The binder covers a mostly helical, largely polar patch on an AfsR/SARP family transcriptional regulator from Streptomyces. Lysine, arginine and glutamine side chains line this surface, and a loop containing proline and glycine borders it.

Target sequence, possibly one domain of the protein: MRFGVLGPLAVWTADGEPVPIPGAKVRALLAHLLVEPGRAVSVGRLVDELWGAALPDDPGNTLQGKVSQLRRALERAEPGGRELVVSGAGASGYLLRTGPGAVDAGRF

The binder is a nanobody, with the starting sequence: QVQLAETGGGLVQPGGARTLSCAASESITSFIVMGWYRQAPGKPRELVAEIDGDDDTLYGDSLKGRFTISRDNAANTVNLQMNNLAPEDTALYYCNAVRLRRGIESEYWGQGTQVTVSS

This is the structural model for those sequences.
Amino acid sequence: MRFGVLGPLAVWTADGEPVPIPGAKVRALLAHLLVEPGRAVSVGRLVDELWGAALPDDPGNTLQGKVSQLRRALERAEPGGRELVVSGAGASGYLLRTGPGAVDAGRF
Amino acid sequence: QVQLAETGGGLVQPGGARTLSCAASESITSFIVMGWYRQAPGKPRELVAEIDGDDDTLYGDSLKGRFTISRDNAANTVNLQMNNLAPEDTALYYCNAVRLRRGIESEYWGQGTQVTVSS
Repeated sequence: MRFGVLGPLAVWTADGEPVPIPGAKVRALLAHLLVEPGRAVSVGRLVDELWGAALPDDPGNTLQGKVSQLRRALERAEPGGRELVVSGAGASGYLLRTGPGAVDAGRF
Repeated sequence: QVQLAETGGGLVQPGGARTLSCAASESITSFIVMGWYRQAPGKPRELVAEIDGDDDTLYGDSLKGRFTISRDNAANTVNLQMNNLAPEDTALYYCNAVRLRRGIESEYWGQGTQVTVSS
């Protein structure tokens, strides 16, 4: 699976087919995980980036829901796609597991 | 224990429109996502549309902007407006809901409502 961040967020299967990602919050979640691929982003940081001052009633649970939506979208596109979004232990957050050259940030 | 009930199916002429409704036995705000899937005879079940609590939506690739999903919190329903229907839209349409509680994801399905577009 490949990810484009040089313009609007884009996702492709290994075969080059576009992968639709649901909604602005789920796309923002993915974009934040792509800033430091393979490094976990904490629950608190993700909540802060996605909602800012307009927090939902249960931010941790709401974030888990967005992670579930992202995993479902990636799995619909490719078998094993949900495995790319990895949970850290406890409240340590989430990371995106990517292969070499999977992110098009080479010009930046 | 969650029950989903679809209504609004039936026979429709090509080019016609239909609104499907899914009523839930619990508040629709308790689900992280709700949606519609369809299955035509001899084909795998496919995503039609889904909507979350922020009203963010996702549509299946084959719909060409003809379908619109929405939530009605007051009526406790999730609705699918289908426009410009064609024979290839003939399928059994299922309501789907996903709930997340204490890290446990549960998925619920309705029994389906048939939409038949005459050829």

Residues are numbered sequentially along each chain, not by an antibody scheme. All structures and binding changes here come from computational prediction, with nothing measured at the bench. Each variant is built on, and compared with, the best design so far, called the working design.

Problem: What does T29S/R102D, in the binder's CDR1 and CDR3 loops, do to predicted binding?

Solution: The pair is predicted to be tolerated, with no real change. Neither position steadily touches the target before or after, which may explain why even a charge reversal passes unnoticed. The starting sequence remains the working design.

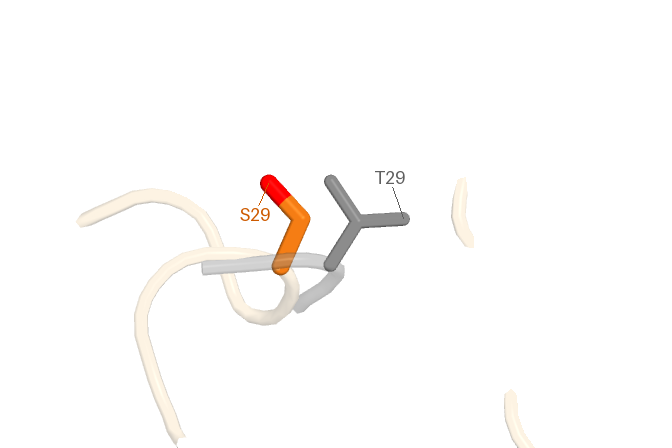
T29S, with no target residue near enough to draw; close-ups show old side chains in gray, new ones in orange and target residues in blue. Throughout, dashed lines are the polar contacts of just the one model drawn; a bond that most other predictions lack is treated as absent in the text.

Problem: How does R99L in CDR3 fare?

Solution: It is predicted to be advantageous and is carried forward. Neither Arg99 nor Leu99 makes a steady target contact, but the backbone of binder Gly103 gains a hydrogen bond to target Gln64. The benefit may be indirect, through loop shape or less positive charge near a basic surface.

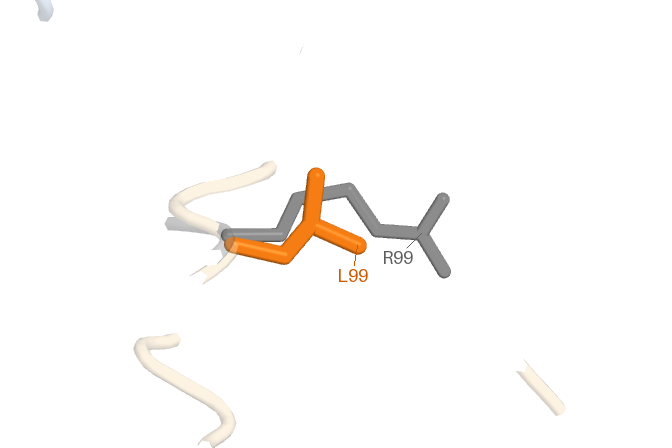
R99L, with no target residue close enough to show.

Problem: What follows from D56T/L100S, in CDR2 and CDR3?

Solution: The pair is predicted to be severely damaging and is dropped. In the working design, binder Asp56 rests against target Gly23, and binder Leu100 against target Asn61 and Gln64. The variant cannot be placed reliably. Lost charge or lost nonpolar bulk could be responsible.

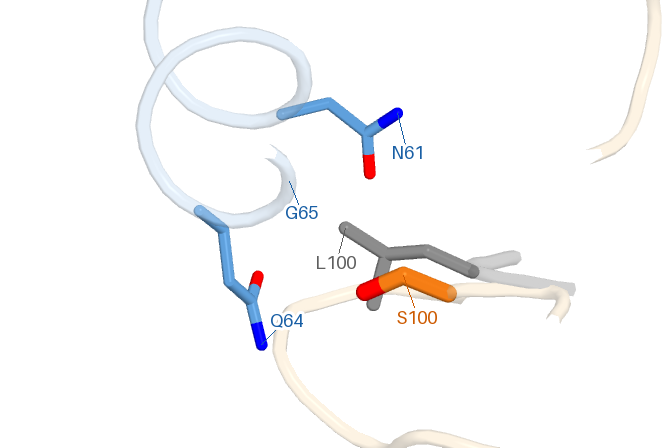
L100S, overlaid on the earlier pose, with target Asn61, Gln64 and Gly65.

Problem: What happens with I32R in CDR1?

Solution: This substitution is predicted to be advantageous and joins the working design. Binder Ile32 lay against target Gly65. Arg32 keeps that contact and hydrogen-bonds to target Asn61 and Gln64, whose amides suit a long hydrogen-bond donor.

The binder also shifts. Its Val33, Tyr37 and Leu47 gain packing with target Gly65, Arg76 and Pro22, respectively, while its Glu50 and Asp54 lose salt bridges to target Arg76 and Lys66. The gain may therefore reflect the whole rearrangement.

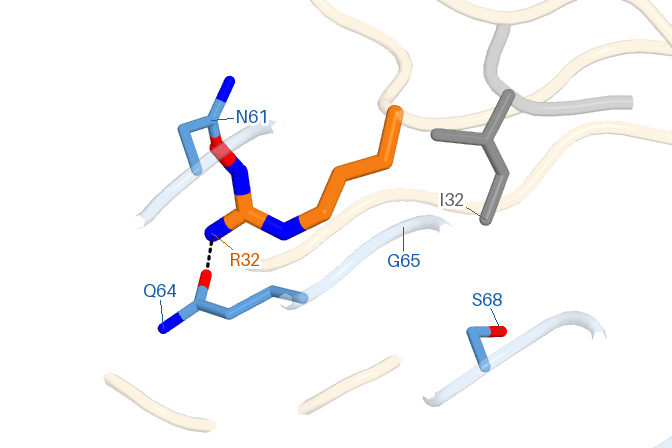
I32R beside target Asn61, Gln64, Gly65 and Ser68.

Problem: How does V33D/E50D, in CDR1 and CDR2, compare?

Solution: Heavy damage is predicted, and the variant is set aside. Binder Val33 had nestled against target Gly65 and Gln69, while binder Glu50 hydrogen-bonded to Gln69 and formed a salt bridge with target Arg72. No dependable pose remains. Asp33 may bury a charge, and Asp50 may be too short to reach its partners.

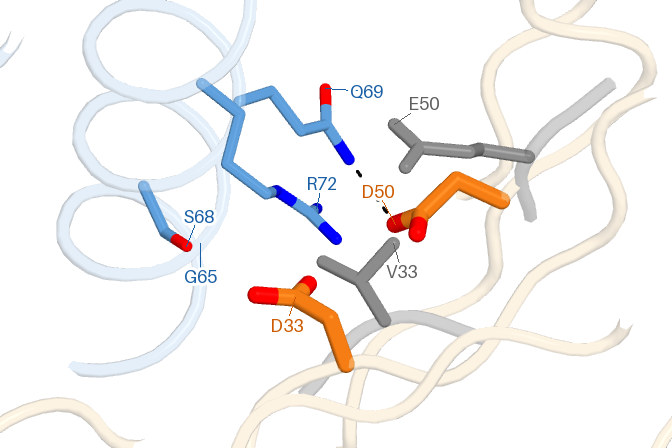
V33D/E50D with target Gly65, Ser68, Gln69 and Arg72.

Problem: What is the effect of R32H/E107I, in CDR1 and CDR3?

Solution: The combination is predicted to be strongly damaging, so the working design stands. Binder Arg32 had hydrogen-bonded to target Asn61 and Gln64, whereas binder Glu107 only grazed target Arg72. The variant's placement is uncertain. Histidine's ring may fit poorly, but the removal of an acid could also matter.

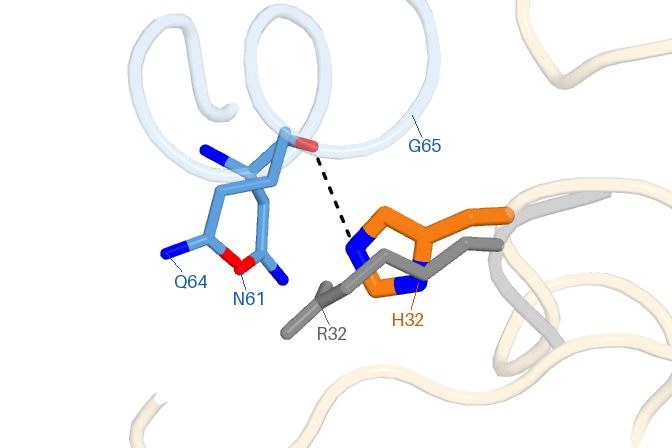
R32H near target Asn61, Gln64 and Gly65.

Problem: What does R32S do alone?

Solution: It is predicted to be very damaging and is not kept. Binder Ser32 loses arginine's hydrogen bonds and only brushes target Gly65 and Gln69. The binder moves, regaining some starting contacts but losing the packing of its Val33 on target Gly65 and its Leu47 on target Pro22. Serine is probably too small to cover the helix, as both isoleucine and arginine do.

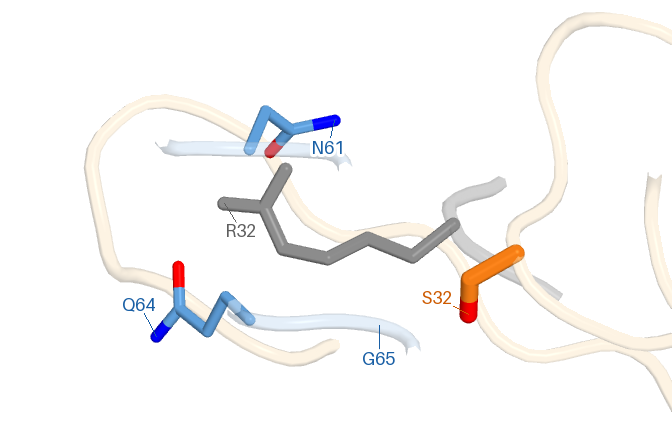
R32S near target Asn61, Gln64 and Gly65.

Problem: How does L100V in CDR3 fare?

Solution: The prediction is that it is damaging, and Leu100 stays. Leucine lay against target Gln64, which the shorter valine scarcely reaches. Binder Val98 gains packing on target Arg72, apparently without compensating. The weaker contact may contribute in this design, though it does not establish a general need for bulk.

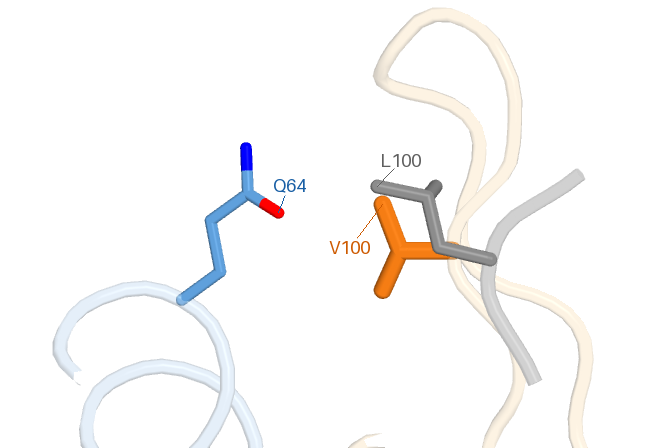
L100V beside target Gln64.

Problem: What comes of V33Q/L58T, in CDR1 and CDR2?

Solution: This variant is predicted to be severely damaging and is discarded. Binder Val33 had covered target Gly65 and Gln69, and binder Leu58 had covered target Pro22 and Gly23. No convincing pose emerges. Proline and glycine offer surfaces suited to nonpolar packing, so either polar replacement could be at fault.

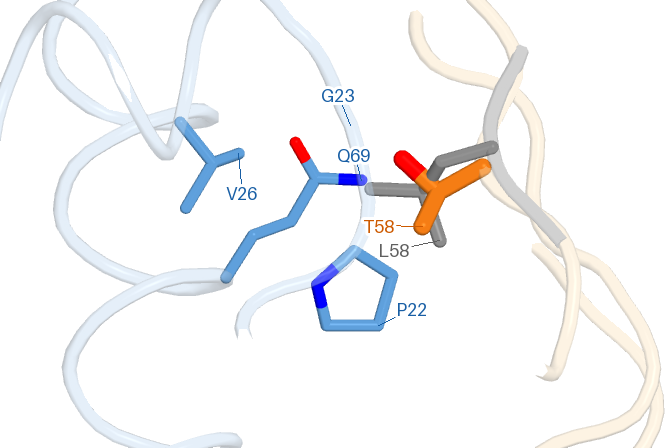
L58T, overlaid on the earlier pose, with target Pro22, Gly23, Val26 and Gln69.

Problem: What about L58M/L100R, in CDR2 and CDR3?

Solution: A strongly damaging effect is predicted, leaving the working design unchanged. Binder Met58 keeps leucine's contacts with target Pro22 and Gly23 and adds Gln69. Binder Arg100 hardly reaches target Gln64, where leucine packed, and binder Leu47 leaves target Arg76. Extra positive charge near a basic surface is a plausible cause, but methionine is not tested separately.

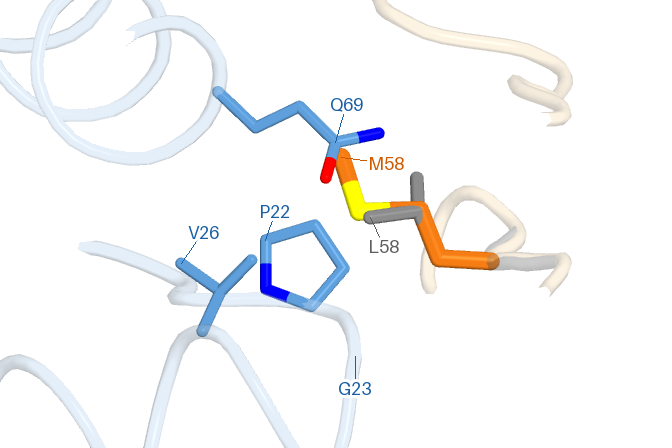
L58M with target Pro22, Gly23, Val26 and Gln69.

Problem: What does G53Q/L100A, in CDR2 and CDR3, do?

Solution: The pair is predicted to be advantageous, and both substitutions are carried forward. Binder Gly53 had no steady contact, whereas Gln53 hydrogen-bonds to target Asn61, amide to amide. Binder Ala100 gives up leucine's packing on target Gln64, and binder Val33 loses target Gly65. The new bond may offset these losses, but neither substitution can be credited alone.

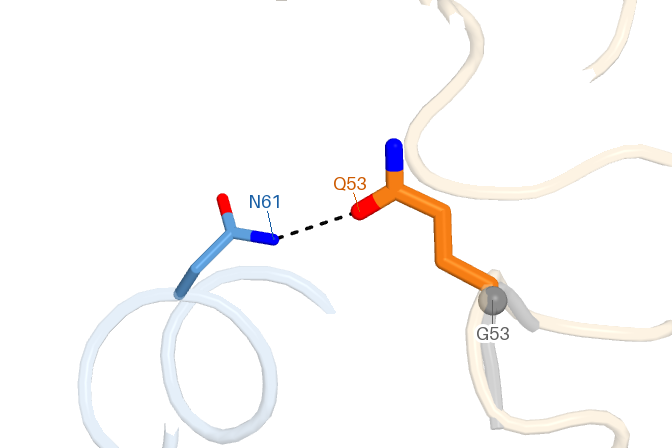
G53Q beside target Asn61.

Problem: How does L58D/A100S, in CDR2 and CDR3, compare?

Solution: It is predicted to be highly damaging and is dropped. Binder Leu58 had lain on target Pro22 and Gly23, while binder Ala100 had no steady contact. The variant finds no reliable pose. Putting a charge against that loop seems the likelier cause, although Ser100 may contribute.

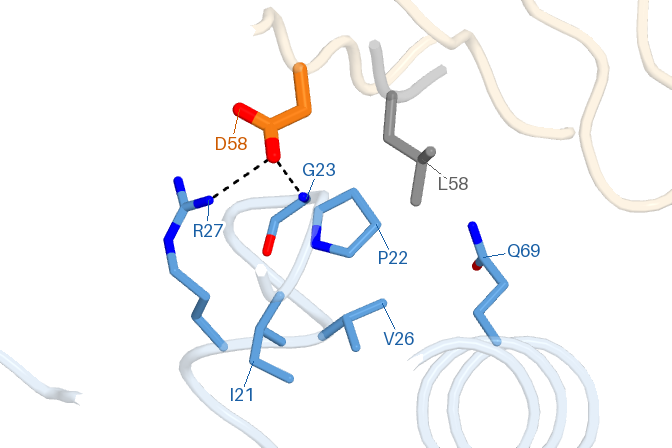
L58D among target Ile21, Pro22, Gly23, Val26, Arg27 and Gln69.

Problem: What is the result of R32I/D54S, in CDR1 and CDR2?

Solution: Together they are predicted to be advantageous, giving a new working design. Binder Ile32 retains arginine's packing on target Gln64 and Gly65, without the hydrogen bond to Gln64. Binder Asp54 had hydrogen-bonded to target Thr62, while Ser54 only skims Thr62 and Pro56.

Binder Val33 regains target Gly65, and binder Leu58 gains target Gln69. Closer packing may outweigh the lost bonds. Arginine is evidently dispensable in this setting, though the two substitutions' effects cannot be separated.

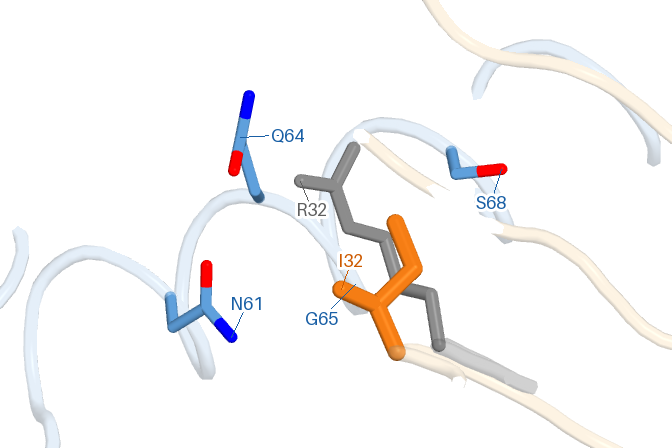
R32I with target Asn61, Gln64, Gly65 and Ser68.

Problem: What happens with D56Y in CDR2?

Solution: Tyrosine is predicted to be severely damaging, so Asp56 stays. The binder's aspartate packed against target Lys66 and formed a salt bridge with it. The neutral ring makes only glancing contacts with target Trp51, Ala54, Pro56 and Lys66, and binder Leu47 loses target Arg76. New hydrogen bonds elsewhere do not compensate, suggesting that the charge pairing matters.

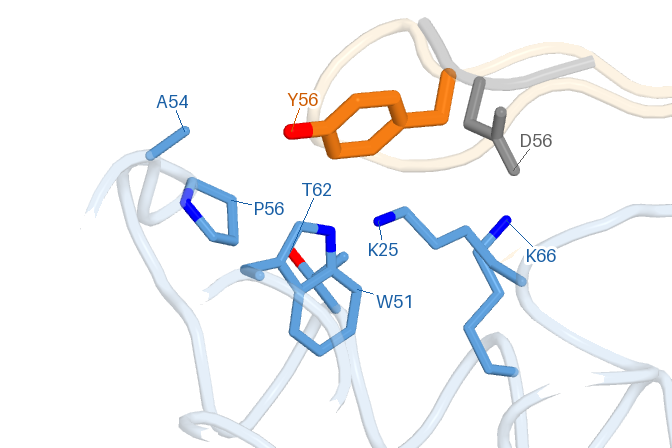
D56Y among target Lys25, Trp51, Ala54, Pro56, Thr62 and Lys66.

Problem: How does D52T in CDR2 fare?

Solution: It is predicted to be very damaging and is not adopted. Binder Asp52 also formed a salt bridge with target Lys66, whereas neutral Thr52 merely grazes target Thr62. Binder Glu105 gains a salt bridge to target Arg71, but binder Leu47 again loses target Arg76. Lys66 appears to favor having both aspartates nearby.

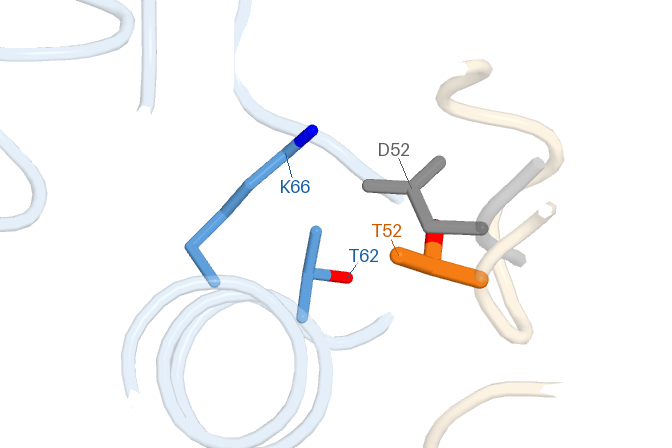
D52T with target Thr62 and Lys66.

Problem: What does A100T in CDR3 do?

Solution: Threonine is predicted to be tolerated, with no clear gain, so Ala100 is retained. Both side chains make only slight contact with target Gln64. The position now seems peripheral enough to accept a small polar group.

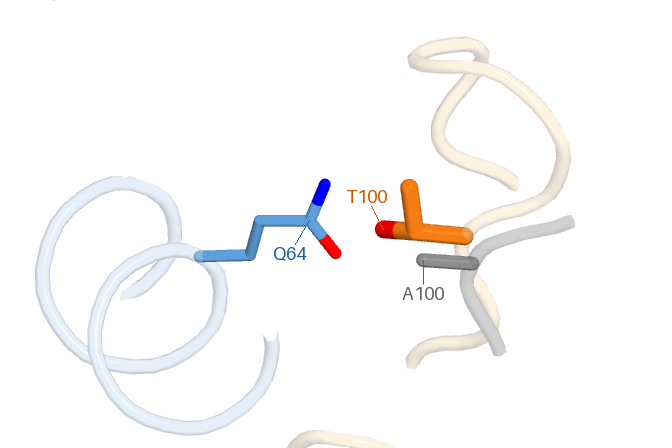
A100T beside target Gln64.

Problem: What follows from E50L/Y59E, both in CDR2?

Solution: The pair is predicted to be strongly damaging and is discarded. Binder Leu50 lies against target Arg72 but cannot reproduce glutamate's salt bridge to it or its hydrogen bond to target Gln69. Binder Tyr59 had grazed target Pro22, whereas Glu59 makes a backbone hydrogen bond to target Arg76. Binder Tyr37 loses its hydrogen bonds to both arginines. Disruption of this polar network probably outweighs the new contacts, though either substitution could contribute.

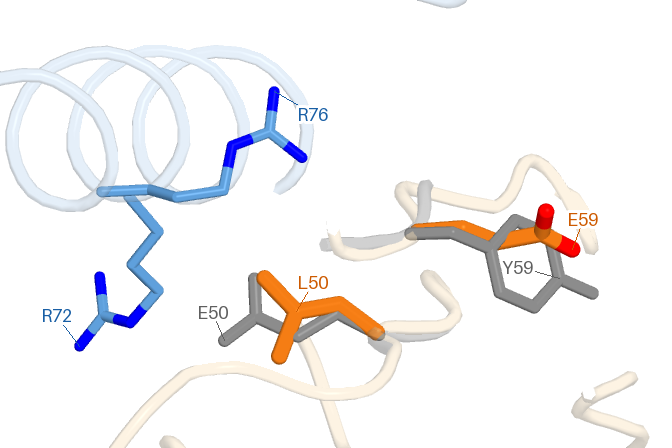
E50L/Y59E with target Arg72 and Arg76, the old binder overlaid on the new pose.

The best design overall carries G53Q/D54S/R99L/L100A, with position 32 back at isoleucine. Its predicted binding is far better than the start's, and its interface is modelled with confidence.

Final sequence: QVQLAETGGGLVQPGGARTLSCAASESITSFIVMGWYRQAPGKPRELVAEIDQSDDTLYGDSLKGRFTISRDNAANTVNLQMNNLAPEDTALYYCNAVLARRGIESEYWGQGTQVTVSS

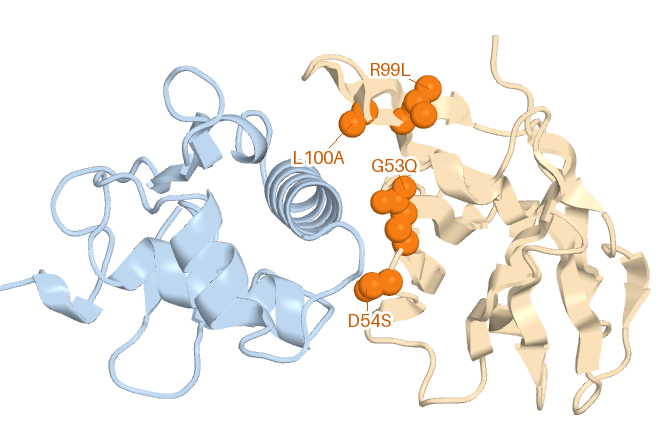
The final complex, with the target in pale blue, the binder in pale orange and side chains that differ from the start as orange spheres.

For this target, the predictions favor acids facing its basic residues: binder Asp52 and Asp56 at target Lys66, and binder Glu50 at target Arg72 and Gln69. Binder Tyr37 adds hydrogen bonds to target Arg72 and Arg76, and binder Glu105 adds one to target Ser68.

Packing supports these polar contacts. Binder position 32 favors isoleucine or arginine over target Gly65, with a compact nonpolar Val33 beside it. Binder Leu47 and Leu58 cover the target's Pro22 loop. Leu99 helps without a steady contact, and position 100 accepts alanine or threonine in the final setting. Gln53 and Ser54 each arrive in a favorable pair, but neither is among the final interface's main contacts.

The predictions argue most directly against replacing Asp52 or Asp56 with the neutral residues tried, or shrinking position 32 to serine. Evidence from paired substitutions also cautions against polar residues at binder positions 33 and 58, and against shortening or neutralizing Glu50.